The surface of bacterial ribose 5-phosphate isomerase B covered by this nanobody was largely helical. It ran from a stretch of aspartates and glutamates, across a nonpolar patch of leucine and alanines, to bordering histidines and an acidic loop. All structures were computed, and every statement about binding rested on an assessment of those modelled interfaces rather than on measurement.

Target sequence: MGRVLIGNDHGAVELKQRIVRHLEKRGFTVVNRGVNSDDAVDYPDIAQDVCEEFLAARHAEEDSFDFAILACGTGIGVSISANKIHGIRCALPQNIFSARMAREHNDVNVLAFGGRVEYAEPVEAMLDAYIDSRPEGGRHANRVRKIMELEE

Starting nanobody: DVQLVESGGGLVQPGGSLRLSCAASGFTISKYYMGWFRQAPGKEREFIGGIIKRSGVAYYAVSVKGRFTISRDNSKNTLYLQMNSLRPEDTAVYYCAAIKNVSSLDEESFDYWGQGTLVTVSS

Backbone model:
Amino acid sequence: MGRVLIGNDHGAVELKQRIVRHLEKRGFTVVNRGVNSDDAVDYPDIAQDVCEEFLAARHAEEDSFDFAILACGTGIGVSISANKIHGIRCALPQNIFSARMAREHNDVNVLAFGGRVEYAEPVEAMLDAYIDSRPEGGRHANRVRKIMELEE
Amino acid sequence: DVQLVESGGGLVQPGGSLRLSCAASGFTISKYYMGWFRQAPGKEREFIGGIIKRSGVAYYAVSVKGRFTISRDNSKNTLYLQMNSLRPEDTAVYYCAAIKNVSSLDEESFDYWGQGTLVTVSS
């Protein structure tokens, strides 16, 4: 049974709740490290906490996460923050196609969303496209390797 | 200049408890992922758990989960390992270690290591 780590700032409380309900219906255990109220928090702190926990949990066998999710008002700030953390590949998908490609082409391990964004397609459908996809090998795996080398 | 010094090891009976300390100098432990490893005689060094630098959330290897607890005191720059319900297979030299980037927690990736403290669990 899969596990997902999620964090949010105060700009995405309702979106986080929707995402959690959807993932639980899909059979995931969801660990919430975000806020459940309008209490203001700094989204870079949330991104750091979530991303570092996601990476650390990979070494704890039964506690690893399949992927992580970050949400803020637009998703942009958490995506920038996440991508500064070594080992993270964060995508900010805007539709089903980009969510699918995030997995297939870029082997993304963190998804970012915006709680104030009016998406053309439901976030739940974008999540499903990501979840139901698998990383492609070949030239895409080589490019992911080159992306990670930029951190060196 | 950087130093990690473990203490608190010793002989304990099965079912007993010990608390290990790891005093750090030359760096601030809250800026690092702090972890514990152990090495039993004739075996490879095993990662047993660690604590995340900002959030303070701890993660554990399956072999010790539920029995061991990692904590820290940032004001004393000290990491702790509380070991409960000890078993003979917990006999090992215990090491604390620090790594800045958590993208890899392989033994070879850790920046700083202590000298180790021996824990013996025997009746």
């Amino acid at each position: 049974m899969g596990r997902v780590l999620i964090g949010n700032d105060h700009g995405a409380v309702e979106l986080k709740q929707r995402i959690v309900r959807h993932l639980e219906k899909r059979g995931f255990t969801v660990v919430n490290r975000g806020v459940n109220s309008d209490d203001a928090v700094d989204y870079p702190d949330i991104a750091q906490d979530v991303c570092e926990e996601f990476l650390a949990a990979r070494h704890a066998e039964e506690d690893s996460f399949d992927f992580a999710i970050l949400a803020c008002g637009t998703g942009i700030g958490v995506s920038i923050s996440a991508n500064k953390i070594h080992g993270i590949r964060c995508a900010l998908p805007q539709n089903i196609f980009s969510a699918r490609m995030a997995r297939e082409h870029n082997d993304v391990n963190v998804l970012a969303f915006g709680g104030r964004v009016e998406y053309a397609e439901p976030v739940e459908a974008m999540l499903d496209a990501y979840i139901d996809s698998r990383p492609e090998g070949g030239r895409h795996a080589n490019r992911v390797r080159k992306i990670m080398e930029l951190e060196e | 200049d950087v130093q990690l010094v473990e203490s608190g090891g010793g002989l304990v009976q099965p079912g007993g408890s010990l608390r290990l300390s790891c005093a750090a100098s030359g760096f601030t432990i809250s800026k690092y992922y702090m972890g514990w490893f152990r090495q039993a005689p004739g075996k490879e060094r095993e990662f047993i758990g660690g604590i995340i630098k900002r959030s303070g959330v701890a993660y554990y290897a399956v072999s010790v989960k539920g029995r061991f607890t990692i904590s820290r005191d940032n004001s004393k720059n000290t990491l702790y390992l509380q070991m409960n319900s000890l078993r003979p297979e917990d006999t090992a030299v215990y090491y604390c270690a620090a790594i800045k980037n958590v993208s890899s927690l392989d033994e070879e990736s850790f920046d700083y290591w202590g000298q180790g403290t021996l824990v013996t669990v025997s009746s």

Residues were numbered sequentially along each chain, without an antibody numbering scheme. In the starting model, the binder's CDR2 faced the acidic stretch: K53 formed a salt bridge with target E52, R54 another with target D49, and Y59 a hydrogen bond with target E53. CDR3 lay against target L55, R58, H59 and H86. Each candidate was made from the incumbent, the best design up to that point, and compared with it.

For the first candidate, N101R with S104H, the predicted outcome was a gain of affinity. In CDR3, R101 touched and hydrogen-bonded to target H86, as the asparagine had. Binder S104 had only grazed target H59, and the histidine replacing it found no steady partner. The contacts therefore did not explain the gain. Both swaps were carried forward.

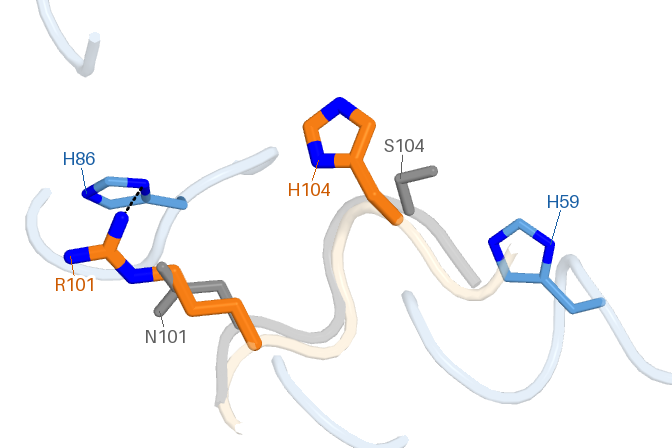
Binder swaps N101R and S104H beside target H59 and H86, with old side chains in gray, new ones in orange and target residues in blue. In every panel, a dashed line is a polar contact in that particular model; some don't hold up in repeat predictions, and the text doesn't count them.

With the incumbent as the baseline, K31S with I52F sharply lowered predicted affinity. In CDR1, K31 had made no lasting contact, whereas I52 in CDR2 had rested against target E52, E53 and A56. The candidate could not be placed reliably on the target. A phenyl ring may have been too bulky so close to the helix, although its effect was not isolated. The incumbent stood.

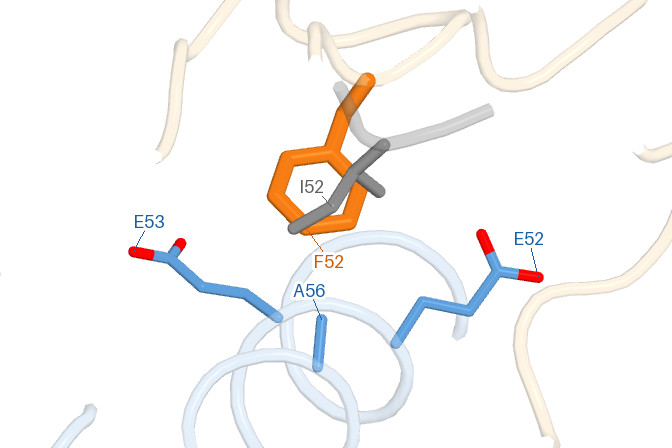
Binder swap I52F with target E52, E53 and A56.

The candidate carrying S55R and R101Y was classed as strongly affinity-lowering in the predictions. In CDR2, R55 kept the serine's contact with target D49, adding a salt bridge to it and a hydrogen bond to the backbone of target R33. Binder Y101 still touched target H86 but without the hydrogen bond, and binder I52 lost contact with target E52 and A56. These losses may have outweighed the new charge pair, and neither swap was kept.

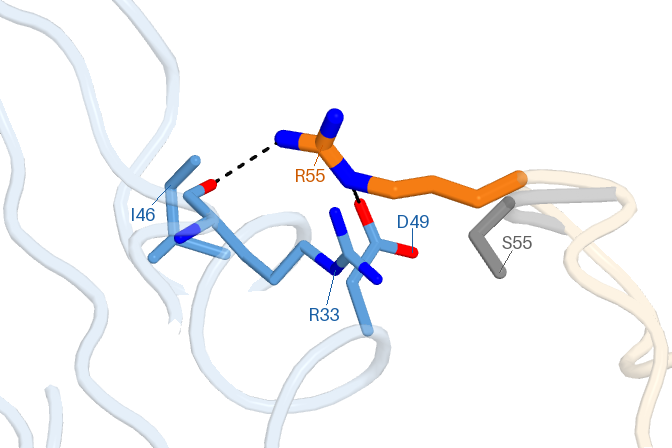
Binder swap S55R with target R33, I46 and D49.

The CDR2 pair I52T and K53S amounted to a predicted upgrade to binding. The smaller T52 retained only target E52 among the isoleucine's partners. Binder S53 exchanged the lysine's salt bridge to that glutamate for hydrogen bonding, partly through backbone, while binder V57 gained contact with target E53 and binder L105 left target A56. Short polar side chains plausibly let the loop sit more comfortably against the helix. Both swaps entered the incumbent.

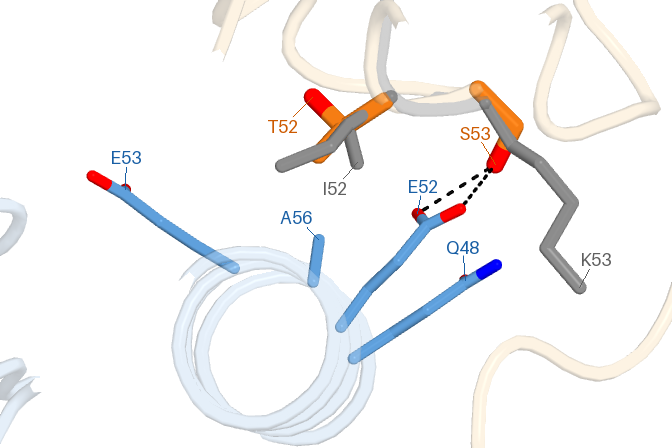
Binder swaps I52T and K53S with target Q48, E52, E53 and A56.

The next change was T52Y with Y59M, and the modelled hold on the target became much looser. Binder T52 had touched target E52, while binder Y59 had hydrogen-bonded to target E53 and lain across A57, A60 and D63. No dependable arrangement of the complex emerged. Crowding at one CDR2 position, loss of the phenolic ring at the other, or both could have been responsible. The pair was discarded.

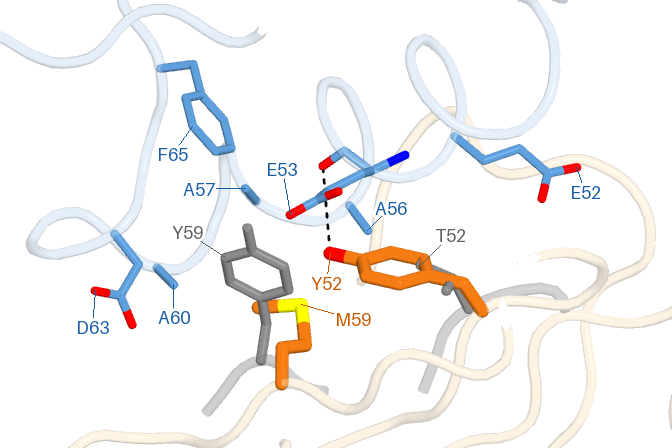
Binder swaps Y59M and T52Y with target E52, E53, A56, A57, A60 and D63.

For V57T with H104E, the predicted outcome was a large loss of affinity. In CDR2, the valine's packing against target E53 gave way to glancing threonine contacts with target R33 and E53, and binder S55 lost target D49. In CDR3, where the histidine had brushed target H59, E104 formed a salt bridge with target R58. Neither this nor added packing elsewhere on target A56 and H59 appeared to compensate for a loosened CDR2. The incumbent was retained.

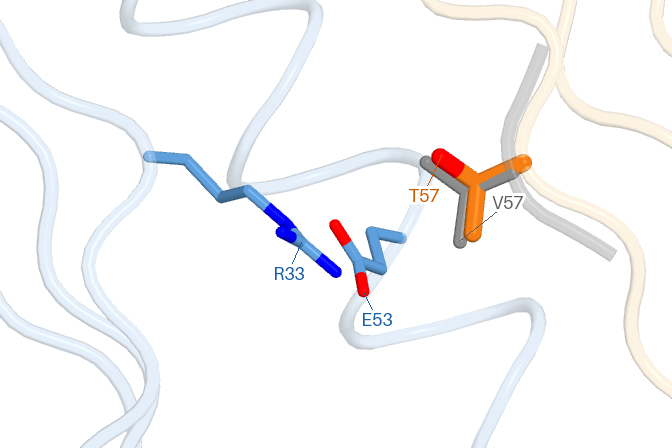
Binder swap V57T with target R33 and E53.

Relative to the incumbent, V57G with Y59T lowered computed affinity. Binder G57 scarcely reached target E53, and T59 lost the tyrosine's hydrogen bond to it, merely skimming the nearby alanines. Binder R54 gained a backbone hydrogen bond with target D49, but shortening both side chains probably removed too much packing surface. Neither swap was adopted.

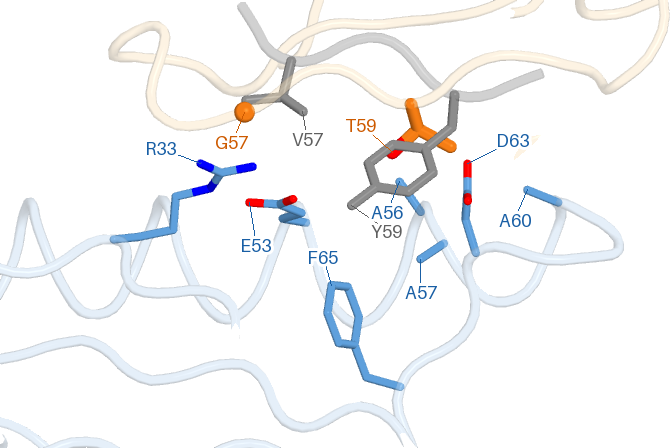
Binder swaps Y59T and V57G with target R33, E53, A56, A57, A60 and D63.

The combination of S55R, V57K and Y59I was predicted to be strongly affinity-lowering. Binder R55 again bonded to target D49 and the backbone of target R33. However, K57 replaced the valine's packing on target E53 with a positive charge near target R33, a likely source of repulsion. Binder I59 touched target A56 and A57 but had no hydroxyl to offer target E53. The candidate was set aside.

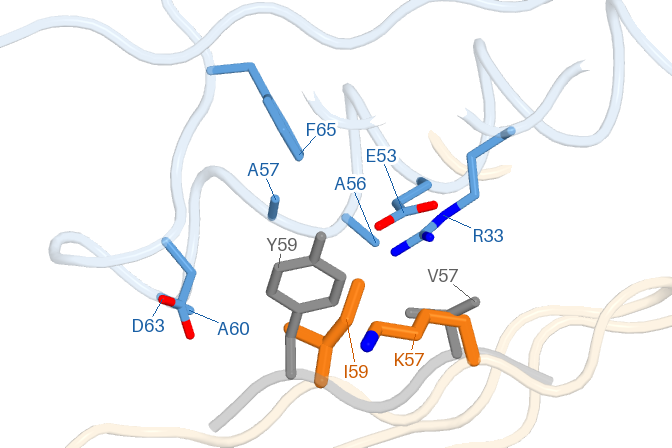
Binder swaps Y59I and V57K with target R33, E53, A56, A57, A60 and D63.

S53M with S103L could be regarded as roughly neutral for predicted binding. Binder M53 packed against target E52 where the serine had hydrogen-bonded, and binder T52 lost its contact with that residue. In CDR3, L103 touched target H86 just as the serine had. New packing may have offset the lost polar bonds, and the incumbent kept both serines.

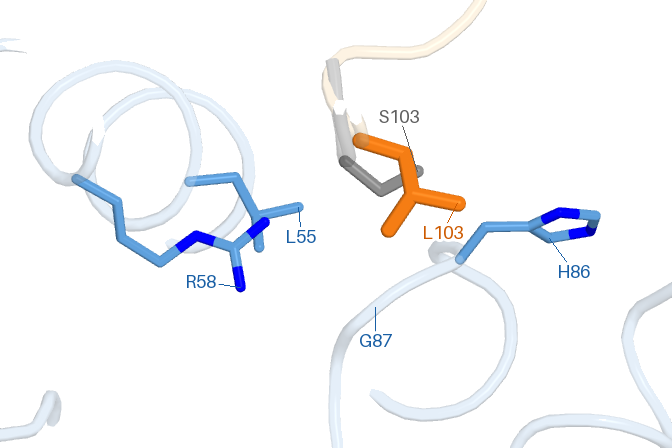
Binder swap S103L with target L55, R58, H86 and G87.

When S55T, L105F and E108K were made together, the modelled hold on the target tightened. In CDR3, L105 had touched only target H59, whereas F105 spread across target L55, A56 and H59 and formed a backbone hydrogen bond with the histidine. Binder T55 stayed against target D49, and binder position 108 had no stable contact before or after. Elsewhere, binder Y33 gained target E52 and framework F47 gained target H59. Binder Y59 traded target A60 and D63 for A56, and binder R101 stopped packing on target H86. Aromatic coverage of the nonpolar patch was a plausible explanation, though the swaps were not tested singly. All three were carried forward.

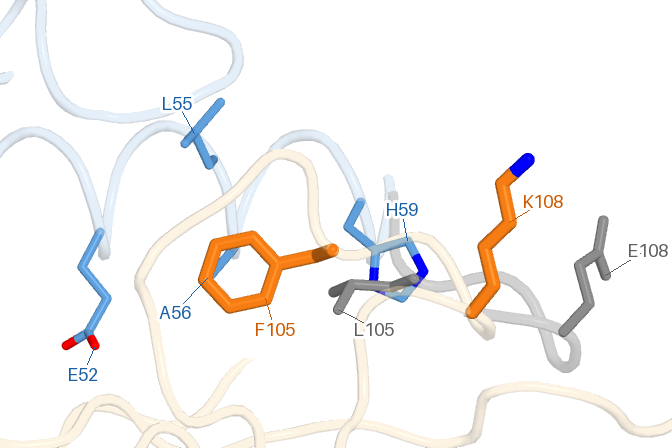
Binder swaps L105F and E108K with target E52, L55, A56 and H59.

For T52R with R54N, the prediction was a large loss of affinity. Binder T52 had nestled against target E52 and E53, and binder R54 had formed salt bridges with target D45 and D49. The candidate's placement was too uncertain to yield new contacts. Asparagine could not have preserved the charge pairing, and arginine at binder position 52 may have been too large despite its acidic surroundings. The incumbent remained.

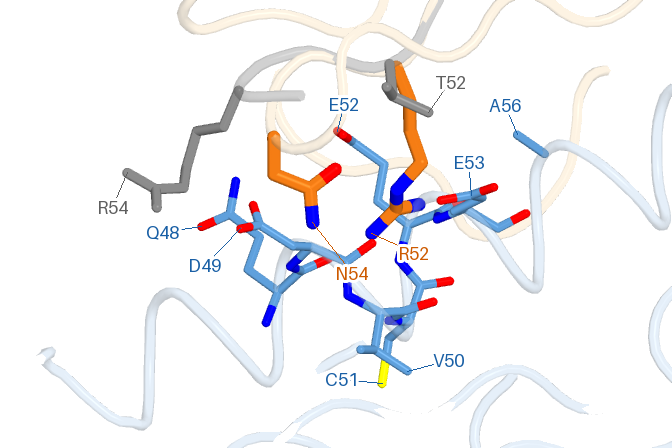
Binder swaps T52R and R54N, laid onto the incumbent's pose, with target Q48, D49, E52, E53 and A56.

Against the same baseline, Y59K with F105Y greatly reduced predicted affinity. Binder Y105 reproduced the phenylalanine's contacts. Binder K59 still touched target A56 and A57 and replaced the hydrogen bond to target E53 with a salt bridge, but it also approached the positive target R3. Repulsion and loss of the ring were reasonable suspects, although a cost from the new CDR3 hydroxyl could not be excluded. Both swaps were dropped.

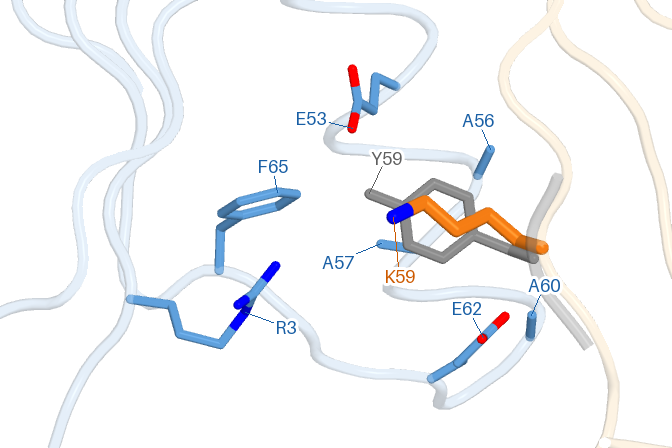
Binder swap Y59K with target R3, E53, A56 and A57.

The candidate bearing R54K, T55H and F105N was computed to be strongly affinity-lowering. Binder K54 touched target I46 and D49 but lacked the arginine's salt bridges, while binder H55 added hydrogen bonding to target D49 and contact with target R33. In CDR3, N105 kept only packing on target H59, which framework F47 no longer reached. The new polar bonds apparently could not repay losses at both ends of the site, and the incumbent was unchanged.

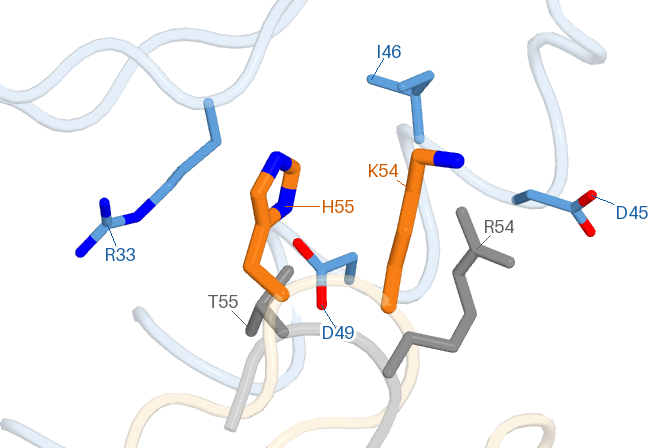
Binder swaps R54K and T55H with target R33, D45, I46 and D49.

T52I with H104T represented a predicted downgrade to binding. The restored isoleucine reached target A56 as well as E52 and E53, while T104 lost the histidine's contact with target H86. The binder shifted on the target, its R54 gaining a salt bridge to target E52 as its S53 lost the hydrogen bonds there. This suggested that threonine had helped to seat CDR2, though either swap might have contributed. Neither was retained.

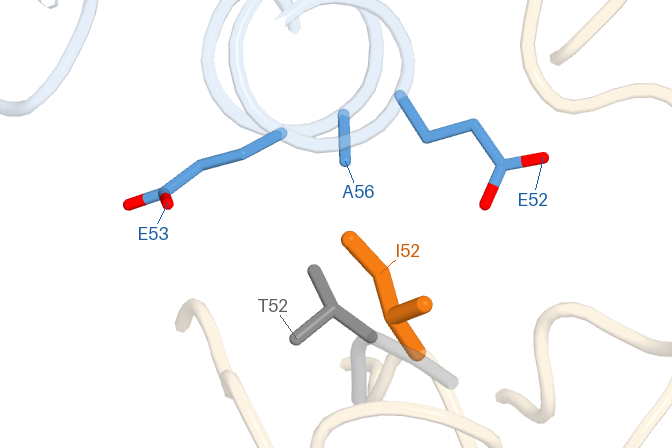
Binder swap T52I with target E52, E53 and A56.

With T55G and Y59N, the modelled hold on the target was looser. Binder G55 gave up the contact with target D49, and N59 lost the hydrogen bond to target E53, only brushing target A56, A57 and A60. Contacts gained elsewhere with target Q48, L55 and H86 seemingly did not make up for the thinner CDR2 packing. These swaps were rejected.

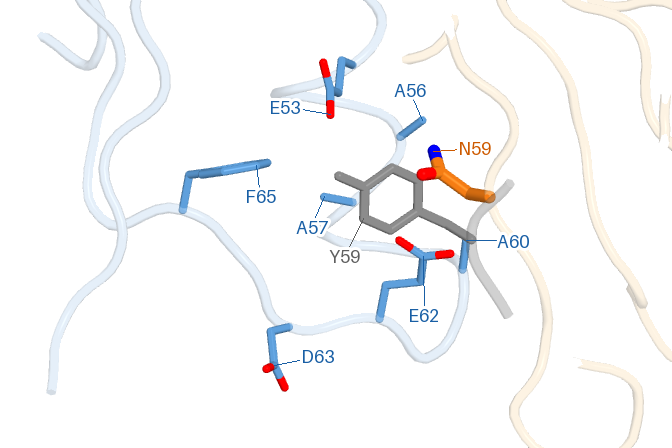
Binder swap Y59N with target E53, A56, A57 and A60.

The best design overall thus carried I52T, K53S, S55T, N101R, S104H, L105F and E108K. Its interface was modelled with confidence, and its predicted binding was far better than that of the starting nanobody.

Final nanobody: DVQLVESGGGLVQPGGSLRLSCAASGFTISKYYMGWFRQAPGKEREFIGGITSRTGVAYYAVSVKGRFTISRDNSKNTLYLQMNSLRPEDTAVYYCAAIKRVSHFDEKSFDYWGQGTLVTVSS

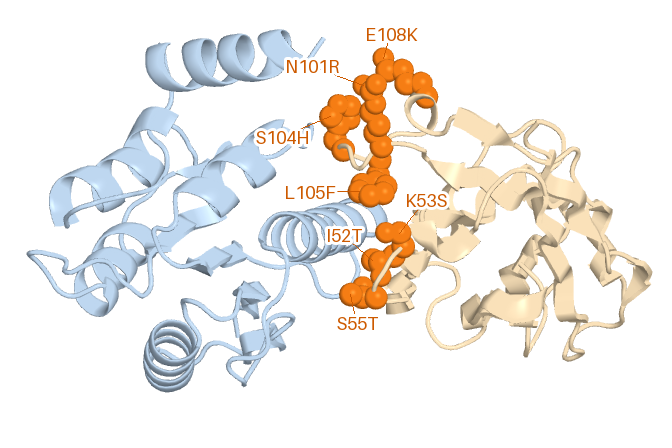
The whole final complex, with the target in pale blue, the binder in pale orange and side chains that differ from the start as orange spheres.

Taken together, the predictions favored a binder that met the acidic helix with compact side chains and covered the nonpolar patch with aromatic rings, although each preference was inferred from swaps made in combination. In CDR2, this meant threonine at 52 and serine at 53 against target E52, with methionine apparently tolerated at 53. It also meant arginine at 54 to pair with target D45 and D49, threonine or serine at 55, and valine at 57 against target E53. Tyrosine at binder position 59 supplied both a hydrogen bond to target E53 and a ring over the alanines, and every candidate that replaced it fared worse. In CDR3, the models favored phenylalanine at 105 across target L55, A56 and H59, with binder S103 and H104 beside target H86. They disfavored candidates with bulky residues at binder positions 52 or 55, shortened side chains that surrendered packing, or lysines near target R3 or R33. Acidic as the surface was, a new salt bridge did not improve predicted binding when it came at the expense of existing fit.